# Fitting a minibinder to a GAF domain

A tryptophan, with its broad double ring, is the most distinctive residue at this site on a GAF domain-containing protein from an Actinomycetes bacterium. It shares the surface with valines and leucines, along with a charged arginine and glutamate.

Target sequence: MAGEQVERAAAALEQEQTVSGLLTTACRELVEAFDAGACVVSRVVGDLLVLLAEFSREERPAGLGHEYLISDYPLTAETIAVGEPRAVSLLDESPEPMEAALLRSFGFESLLMVCLPSGESCWGLVEIYANGKAFDEEQGAVAGEIAALTGRRLERIEAS

Starting minibinder, 75 residues: MKRTFIIEVVIRPKGEVSREEVKNAIKKIVELFERILSKSSFTSESLMNNPDFKELLKLKVGDKFDVDLKKIEEV

Here is the predicted structure of the unmutated complex.
Amino acid sequence: MAGEQVERAAAALEQEQTVSGLLTTACRELVEAFDAGACVVSRVVGDLLVLLAEFSREERPAGLGHEYLISDYPLTAETIAVGEPRAVSLLDESPEPMEAALLRSFGFESLLMVCLPSGESCWGLVEIYANGKAFDEEQGAVAGEIAALTGRRLERIEAS
Amino acid sequence: MKRTFIIEVVIRPKGEVSREEVKNAIKKIVELFERILSKSSFTSESLMNNPDFKELLKLKVGDKFDVDLKKIEEV
């Protein structure tokens, strides 16, 4: 099942010819793969996190994907700095307060974050939002694989 | 402390665009600068000299526009 999700995403990403289309397709594939509510991709530039693409299953919550200072969100900053997936849920025993407040404001219960790599850096951040579930380690790995495929396609689009 | 900026950005449609699309592109640029320049850690020189920031502006408005950041000047 995980291999099928990654293969389906790879095929869809290869069809994209623009950065905007590529990132939106990545969001859609992740929402569908996890039966999630929404996914956004943002560009990381220093301490800035700036929305580039979004896909929401239903109407997008107000405020989803606004510009953020990375330093205001400890788990987000750690995800970007370390490059490993991070998950947080309102159902956790002691969720990080800043990300938890963000989840409440959007009306979601859980967030999975993975880097969108390009070269040797975290070019962007992928954020996947859901209700009725928490994300596990296997989903983090699958999201990481899809993000890596997206980053490789991104490099080819920008090189042309 | 009061900070005043002069910002010059040229936004060029690549093809046919609606009036609403132009308004949205302008709005995205204005909101981005408003958020960034409200923080004292950003300087006009650091932004003007950052190619990733210039690429970000282009990515933010999308594929229908070219964007050229001409000047950020704190006065």
């Amino acid at each position: 099942m995980a291999g099928e999700q990654v293969e389906r995403a790879a095929a869809a990403l290869e069809q994209e010819q623009t950065v905007s289309g590529l990132l939106t397709t990545a969001c859609r594939e992740l929402v569908e793969a996890f039966d999630a509510g929404a996914c956004v991709v943002s560009r990381v530039v220093g301490d800035l996190l700036v929305l580039l693409a979004e896909f929401s299953r239903e109407e997008r919550p107000a405020g989803l994907g606004h510009e953020y200072l990375i330093s205001d969100y400890p788990l987000t900053a750690e995800t970007i700095a370390v490059g490993e997936p991070r998950a947080v849920s309102l159902l956790d025993e002691s969720p990080e307060p800043m990300e938890a407040a963000l989840l409440r404001s959007f009306g979601f219960e859980s967030l999975l974050m993975v880097c969108l790599p390009s070269g040797e850096s975290c070019w962007g951040l992928v954020e996947i939002y859901a209700n009725g579930k928490a994300f596990d380690e296997e989903q983090g790995a699958v999201a990481g694989e899809i993000a890596a495929l997206t980053g490789r396609r991104l490099e080819r689009i920008e090189a042309s | 402390m009061k900070r005043t900026f002069i910002i010059e950005v040229v936004i060029r449609p690549k093809g046919e665009v609606s009036r609403e699309e132009v308004k949205n592109a302008i709005k995205k640029i204005v909101e981005l600068f408003e958020r960034i320049l409200s923080k004292s850690s950003f300087t006009s020189e650091s932004l003007m000299n950052n190619p990733d920031f210039k690429e970000l502006l282009k990515l933010k408005v999308g594929d229908k526009f070219d964007v050229d950041l001409k000047k950020i000047e704190e006065v």

Every structure and every shift in binding described here comes from computation, with no measurement to confirm it.

The binder's first helix and the loop after it lie along target Leu48, Val50, Glu67 and Leu69, while its third helix reaches target Arg43, Val45 and Trp123. All mutations are in the binder, and each mutant is compared with the baseline, the best design so far.

## The first helix and the target's Glu67 loop

Q: What happens with lysine in place of Arg35 and tryptophan in place of Ile36?

A: The mutant ranks far lower. In the baseline, Arg35 rests against target Glu67 and Ile36 against target Leu48. The mutant cannot be placed reliably on the target. Lysine keeps the charge, so the bulky tryptophan is the likelier problem.

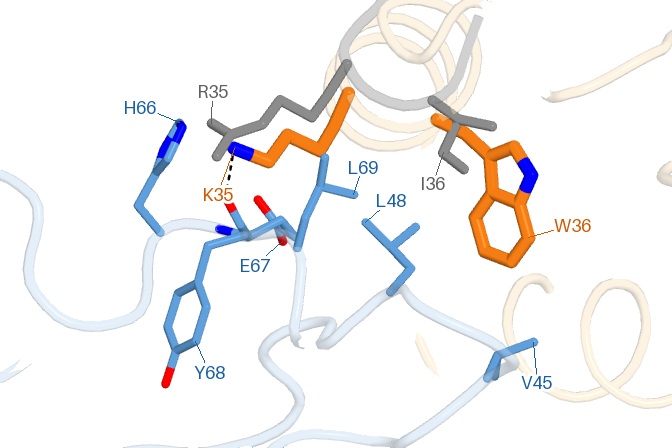
Lysine in place of Arg35 and tryptophan in place of Ile36 near target Leu48 and Glu67, with old side chains gray, new ones orange and target residues blue. These views use one predicted model apiece and draw its polar contacts as dashes; a bond that most other predictions lack is treated as absent in the text.

Q: What about asparagine in place of Arg35 and glycine in place of Asp63?

A: The prediction is about level, and the baseline stays. Asn35 adds a hydrogen bond to target Glu67, while Gly63 gives up the aspartate's hydrogen bond to target Thr18. The gain and loss may offset each other.

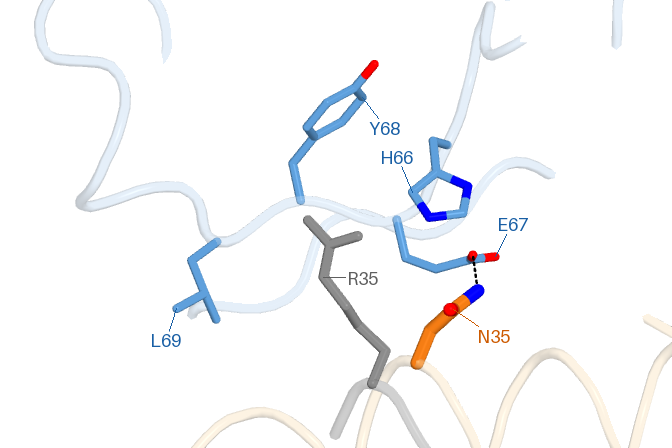
Asparagine in place of Arg35, beside target His66 and Glu67.

## The third helix and the target's strands

Q: How does the binder fare with isoleucine in place of Leu32 and phenylalanine in place of Leu59?

A: It is a much poorer predicted binder. Leu32 normally meets target Val50 and Glu67, and Leu59 nestles among target Val19, Leu52 and Trp123. Both replacements are hydrophobic, yet no dependable complex emerges, suggesting that shape matters at one or both positions.

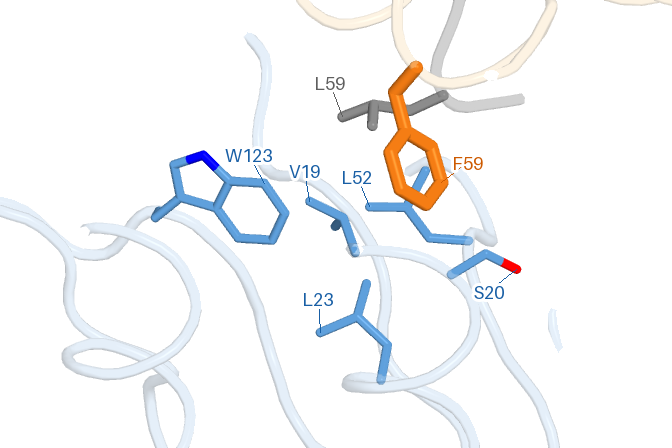
Phenylalanine in place of Leu59, with target Val19, Leu52 and Trp123.

Q: And with arginine in place of Leu59 and valine in place of Lys60?

A: This pair comes out far behind in the prediction, with its placement uncertain. Arginine would bring charge into Leu59's hydrophobic patch. Valine could reproduce neither Lys60's salt bridge to target Glu67 nor its hydrogen bond to the backbone of target Leu51. Either change could be costly.

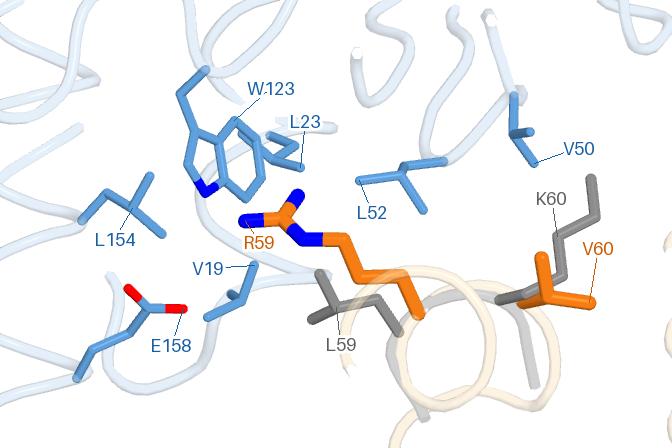
Arginine in place of Leu59 and valine in place of Lys60, overlaid on the baseline pose near target Val50, Leu52 and Trp123.

Q: What comes of tyrosine in place of Phe53 and tryptophan in place of Glu55?

A: The design ranks much lower. Phe53 only grazes target Val45, while Glu55 forms a salt bridge with target Arg43 and sits near the like-charged target Glu158. The mutant has no trustworthy bound structure, but added bulk and the missing salt bridge are plausible causes.

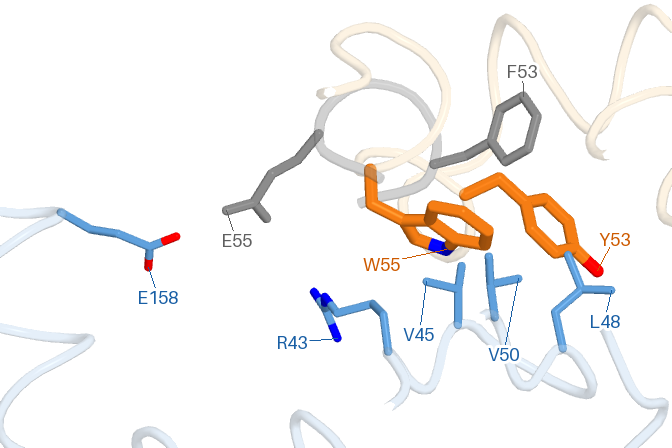
Tyrosine in place of Phe53 and tryptophan in place of Glu55, overlaid on the baseline pose by target Arg43, Val45 and Glu158.

Q: What do leucine in place of Lys2 and alanine in place of Leu56 do?

A: They make a better predicted binder, and both carry forward into the new baseline. Position 2 has no lasting target contact before or after. Ala56 keeps the leucine's contacts with target Arg43 and Val50 but no longer reaches Val45. A smaller side chain may let the helix settle more comfortably, though neither mutation is tested alone.

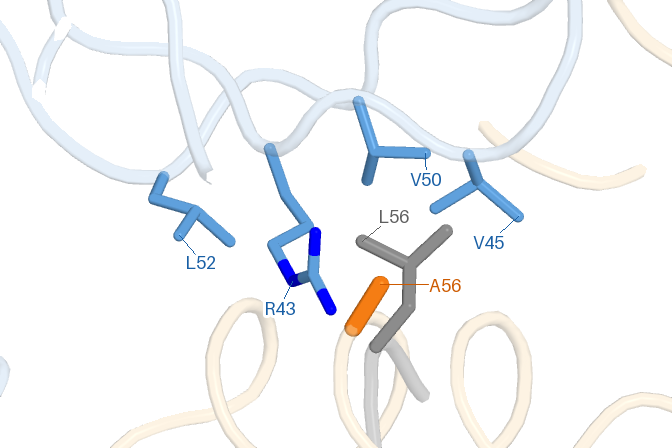
Alanine in place of Leu56, with target Arg43, Val45 and Val50.

Q: How about leucine in place of Phe53 and glycine in place of Asp63?

A: The mutant falls far behind in the prediction and finds no convincing position on the target. In the baseline, Phe53 now leans on target Leu48, and Asp63 hydrogen-bonds to target Thr18. Gly63 appears in the earlier neutral pair, which casts some suspicion on losing the aromatic ring, although the background differs.

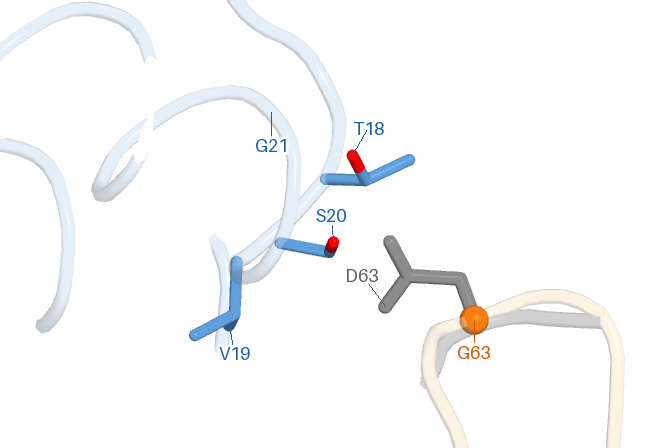
Glycine in place of Asp63, overlaid on the baseline pose near target Thr18 and Val19.

Q: What follows from serine in place of Ala56 and glutamine in place of Lys60?

A: This one ranks lower. Ser56 retains contact with target Arg43 and Val50. Gln60 keeps the hydrogen bond to the target's Leu51 backbone but, being neutral, loses the Glu67 salt bridge. Binder Lys39 and Phe42 also let go of target Leu69, and Phe42 of Leu48, so the cost may be spread out.

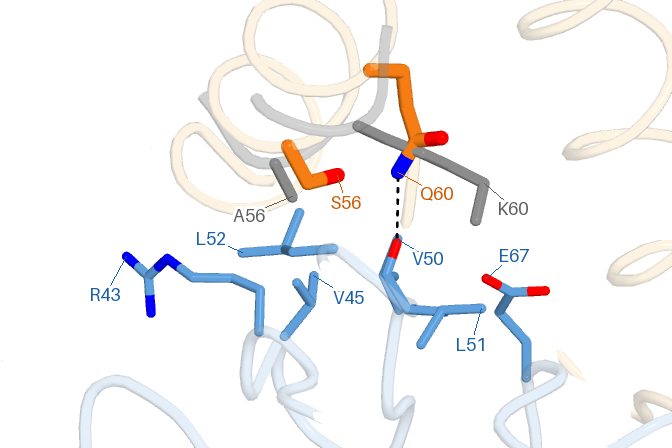
Serine in place of Ala56 and glutamine in place of Lys60, with target Arg43, Leu51 and Glu67.

## The polar contacts at target Thr18, Arg43 and Glu67

Q: On this baseline, what is the effect of asparagine in place of Arg35 and glycine in place of Asp63?

A: The pair now gives a poorer predicted binder. Asn35 trades the arginine's packing against target His66 and Glu67 for a hydrogen bond to Glu67, and Gly63 again loses target Thr18. Arg35 may simply have more to lose here: the same mutations can fare differently in a different background.

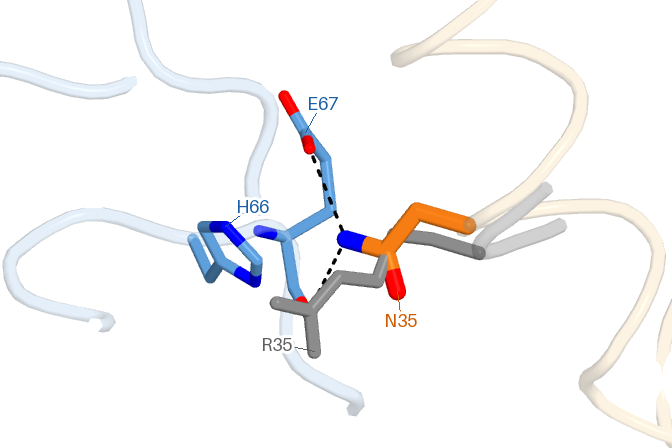
Asparagine in place of Arg35, next to target His66 and Glu67.

Q: Where do proline in place of Glu55 and leucine in place of Asp63 leave the design?

A: It comes out behind in the prediction. Pro55 loses the salt bridge to target Arg43 and may strain the helix. Leu63 touches target Thr18 without the hydrogen bond. New contacts from binder Asn50 and Phe53 to target Val45 apparently fail to compensate.

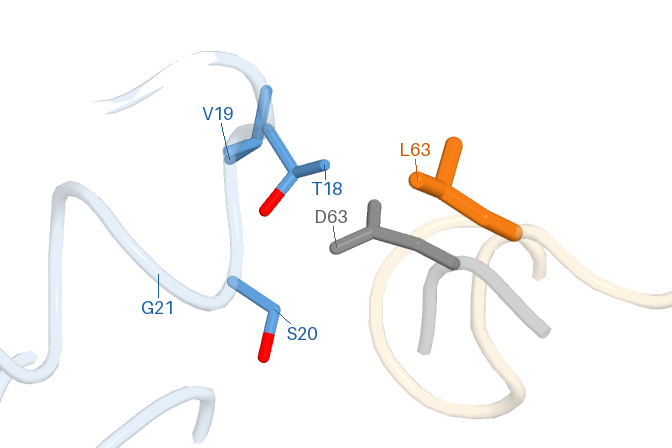
Leucine in place of Asp63, beside target Thr18, Val19 and Ser20.

Q: What if the binder has tryptophan in place of Asp52 and isoleucine in place of Glu55?

A: It ranks far lower, and its bound arrangement is unresolved. Both original residues form salt bridges with target Arg43, and Asp52 also touches target Val45. Replacing them together probably leaves that arginine without a countercharge from the binder.

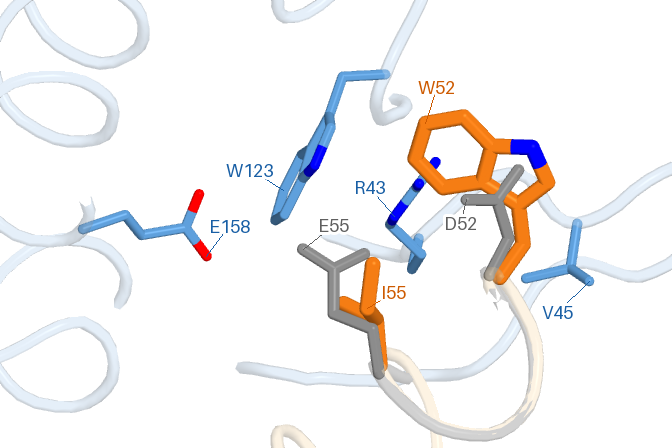
Tryptophan in place of Asp52 and isoleucine in place of Glu55, overlaid on the baseline pose near target Arg43 and Val45.

Q: How do asparagine in place of Lys60 and tyrosine in place of Asp63 compare with the baseline?

A: They yield a much poorer predicted binder. Asn60 still bonds to the backbone of target Leu51, and Tyr63 still meets target Thr18. The Glu67 salt bridge and Thr18 hydrogen bond are gone, however, suggesting that staying in contact is not enough.

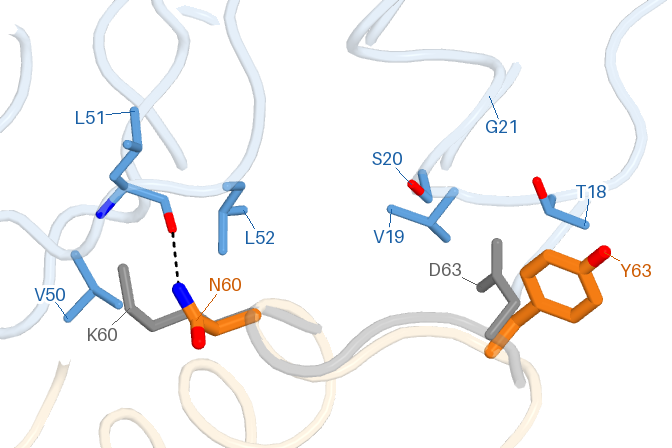
Asparagine in place of Lys60 and tyrosine in place of Asp63, with target Thr18 and Leu51.

## The binder's face toward target Val50 and Glu67

Q: What results from glutamine in place of Leu32 and threonine in place of Asn50?

A: The mutant ranks lower. Gln32 keeps the leucine's contact with target Val50 but loses Glu67, while binder position 50 skims target Val45 either way. Binder Phe53 picks up target Val50, but Lys60's salt bridge and Asp63's hydrogen bond disappear, hinting at a wider shift.

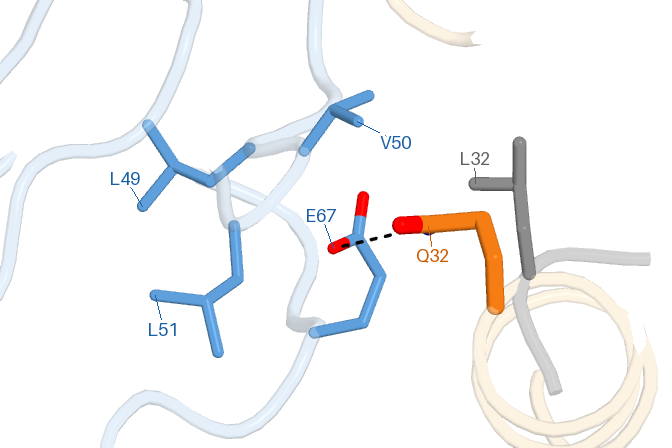
Glutamine in place of Leu32, near target Val50 and Glu67.

Q: And from glutamate in place of Leu32 and isoleucine in place of Phe53?

A: The prediction puts it far behind, with no reliable structure for the complex. Glu32 would set a negative charge beside target Glu67 and hydrophobic Val50. Isoleucine may also be a poor substitute for the ring that meets target Leu48.

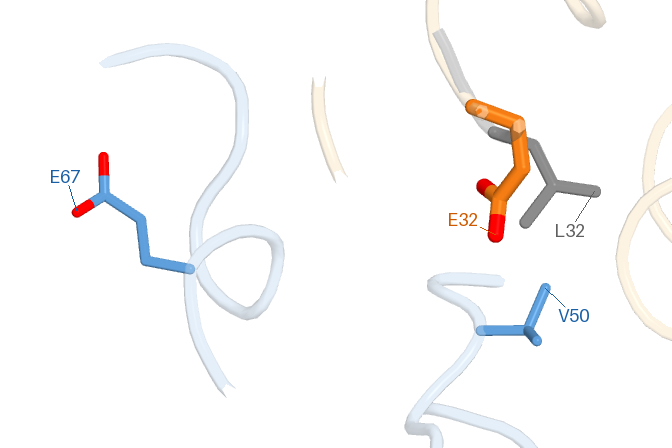
Glutamate in place of Leu32, with target Val50 and Glu67.

Q: What happens with methionine in place of Glu34 and lysine in place of Arg35?

A: The ranking is essentially unchanged, so neither is kept. Position 34 stays clear of the target, and Lys35 holds on to target Glu67 while losing His66. That tolerance points further toward Trp36 as the trouble in the first mutant.

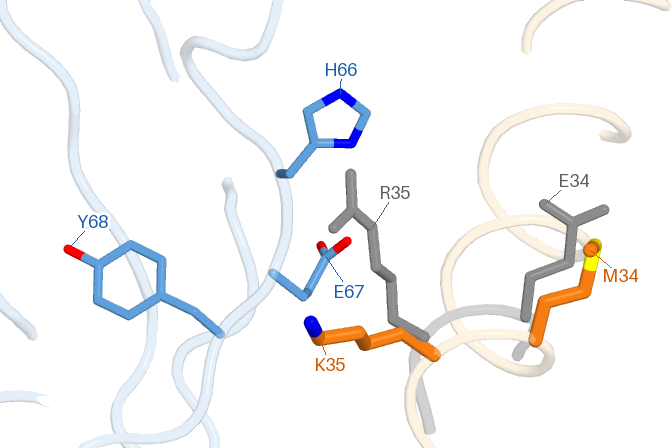
Methionine in place of Glu34 and lysine in place of Arg35, by target His66 and Glu67.

Q: What about phenylalanine in place of Leu32 and leucine in place of Arg35?

A: This is a far poorer predicted binder. Phe32 touches target Val50 but no longer Glu67, while Leu35 preserves contact with target His66 and Glu67. These modest differences hardly explain so large a drop, though removing a positive charge near Glu67 may contribute.

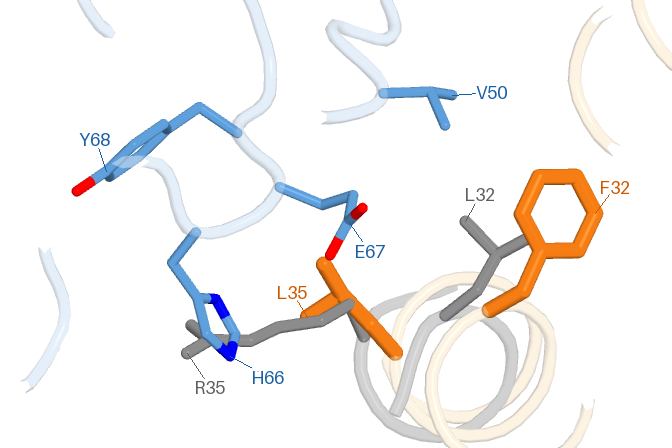
Phenylalanine in place of Leu32 and leucine in place of Arg35, with target Val50, His66 and Glu67.

## Around target Leu48 and Leu69

Q: How does the design fare with methionine in place of Leu37 and valine in place of Phe42?

A: It ranks far higher, and both mutations join the baseline. Neither residue at position 37 steadily touches the target. Phe42 lies against target Leu48 and Leu69, whereas Val42 merely brushes Leu69. Binder Lys39 gains contact with target Leu48 and a hydrogen bond to the Glu67 backbone, and binder Ile36 reaches Glu67, although Leu32 loses target Val50. The smaller valine may make room for this rearrangement, but Met37 could also contribute.

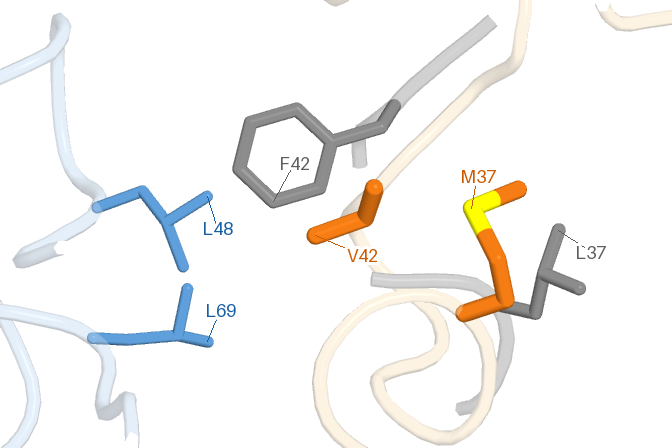
Methionine in place of Leu37 and valine in place of Phe42, with target Leu48 and Leu69.

Q: What do valine in place of Ile36 and tyrosine in place of Leu47 do?

A: They come out far behind in the prediction. The shorter Val36 keeps target Leu48 but loses Glu67. Tyr47, on the second helix, meets Leu48 more fully than leucine does, and binder Phe53 joins it. Meanwhile, binder Arg35 loses a salt bridge to Glu67, and Lys39 loses its Leu48 contact and backbone hydrogen bond. Crowding around Leu48 may be displacing more useful interactions.

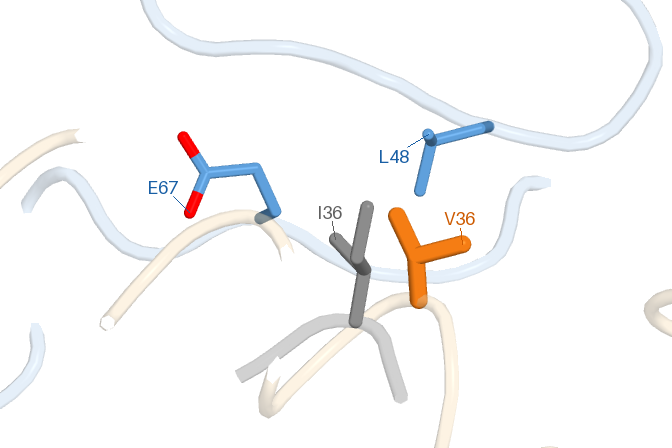
Valine in place of Ile36, beside target Leu48 and Glu67.

## The whole interface

The best design has leucine in place of Lys2, methionine in place of Leu37, valine in place of Phe42 and alanine in place of Leu56. It ranks far higher than the start, and its interface is predicted with confidence.

Final sequence: MLRTFIIEVVIRPKGEVSREEVKNAIKKIVELFERIMSKSSVTSESLMNNPDFKEALKLKVGDKFDVDLKKIEEV

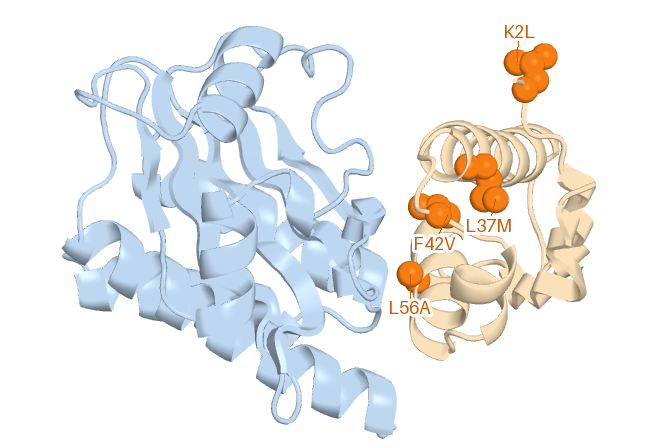
The final complex, with the target pale blue, the binder pale orange and side chains that differ from the start as orange spheres.

Because the mutations come in pairs, the preference at any single position is an inference. For hydrophobic contacts, the predictions favor keeping binder Leu59 against target Val19, Leu52 and Trp123, Ile36 against target Leu48, Phe53 by target Val45, and Leu32 alongside target Glu67. They also favor smaller nonpolar residues at two binder positions, alanine at 56 and valine at 42.

For polar contacts, they favor acidic binder residues at 52 and 55 near target Arg43, with Asp52 making the salt bridge in the final model. Target Glu67 is best served by binder Lys60, a positive residue at 35, and Lys39 bonding to its backbone. Binder Asp63 supplies the hydrogen bond to target Thr18.

The changes to avoid, according to the predictions, are added bulk at binder positions 32, 36 and 59, charge at 32 or 59, and removal of the charged partners of target Arg43 and Glu67.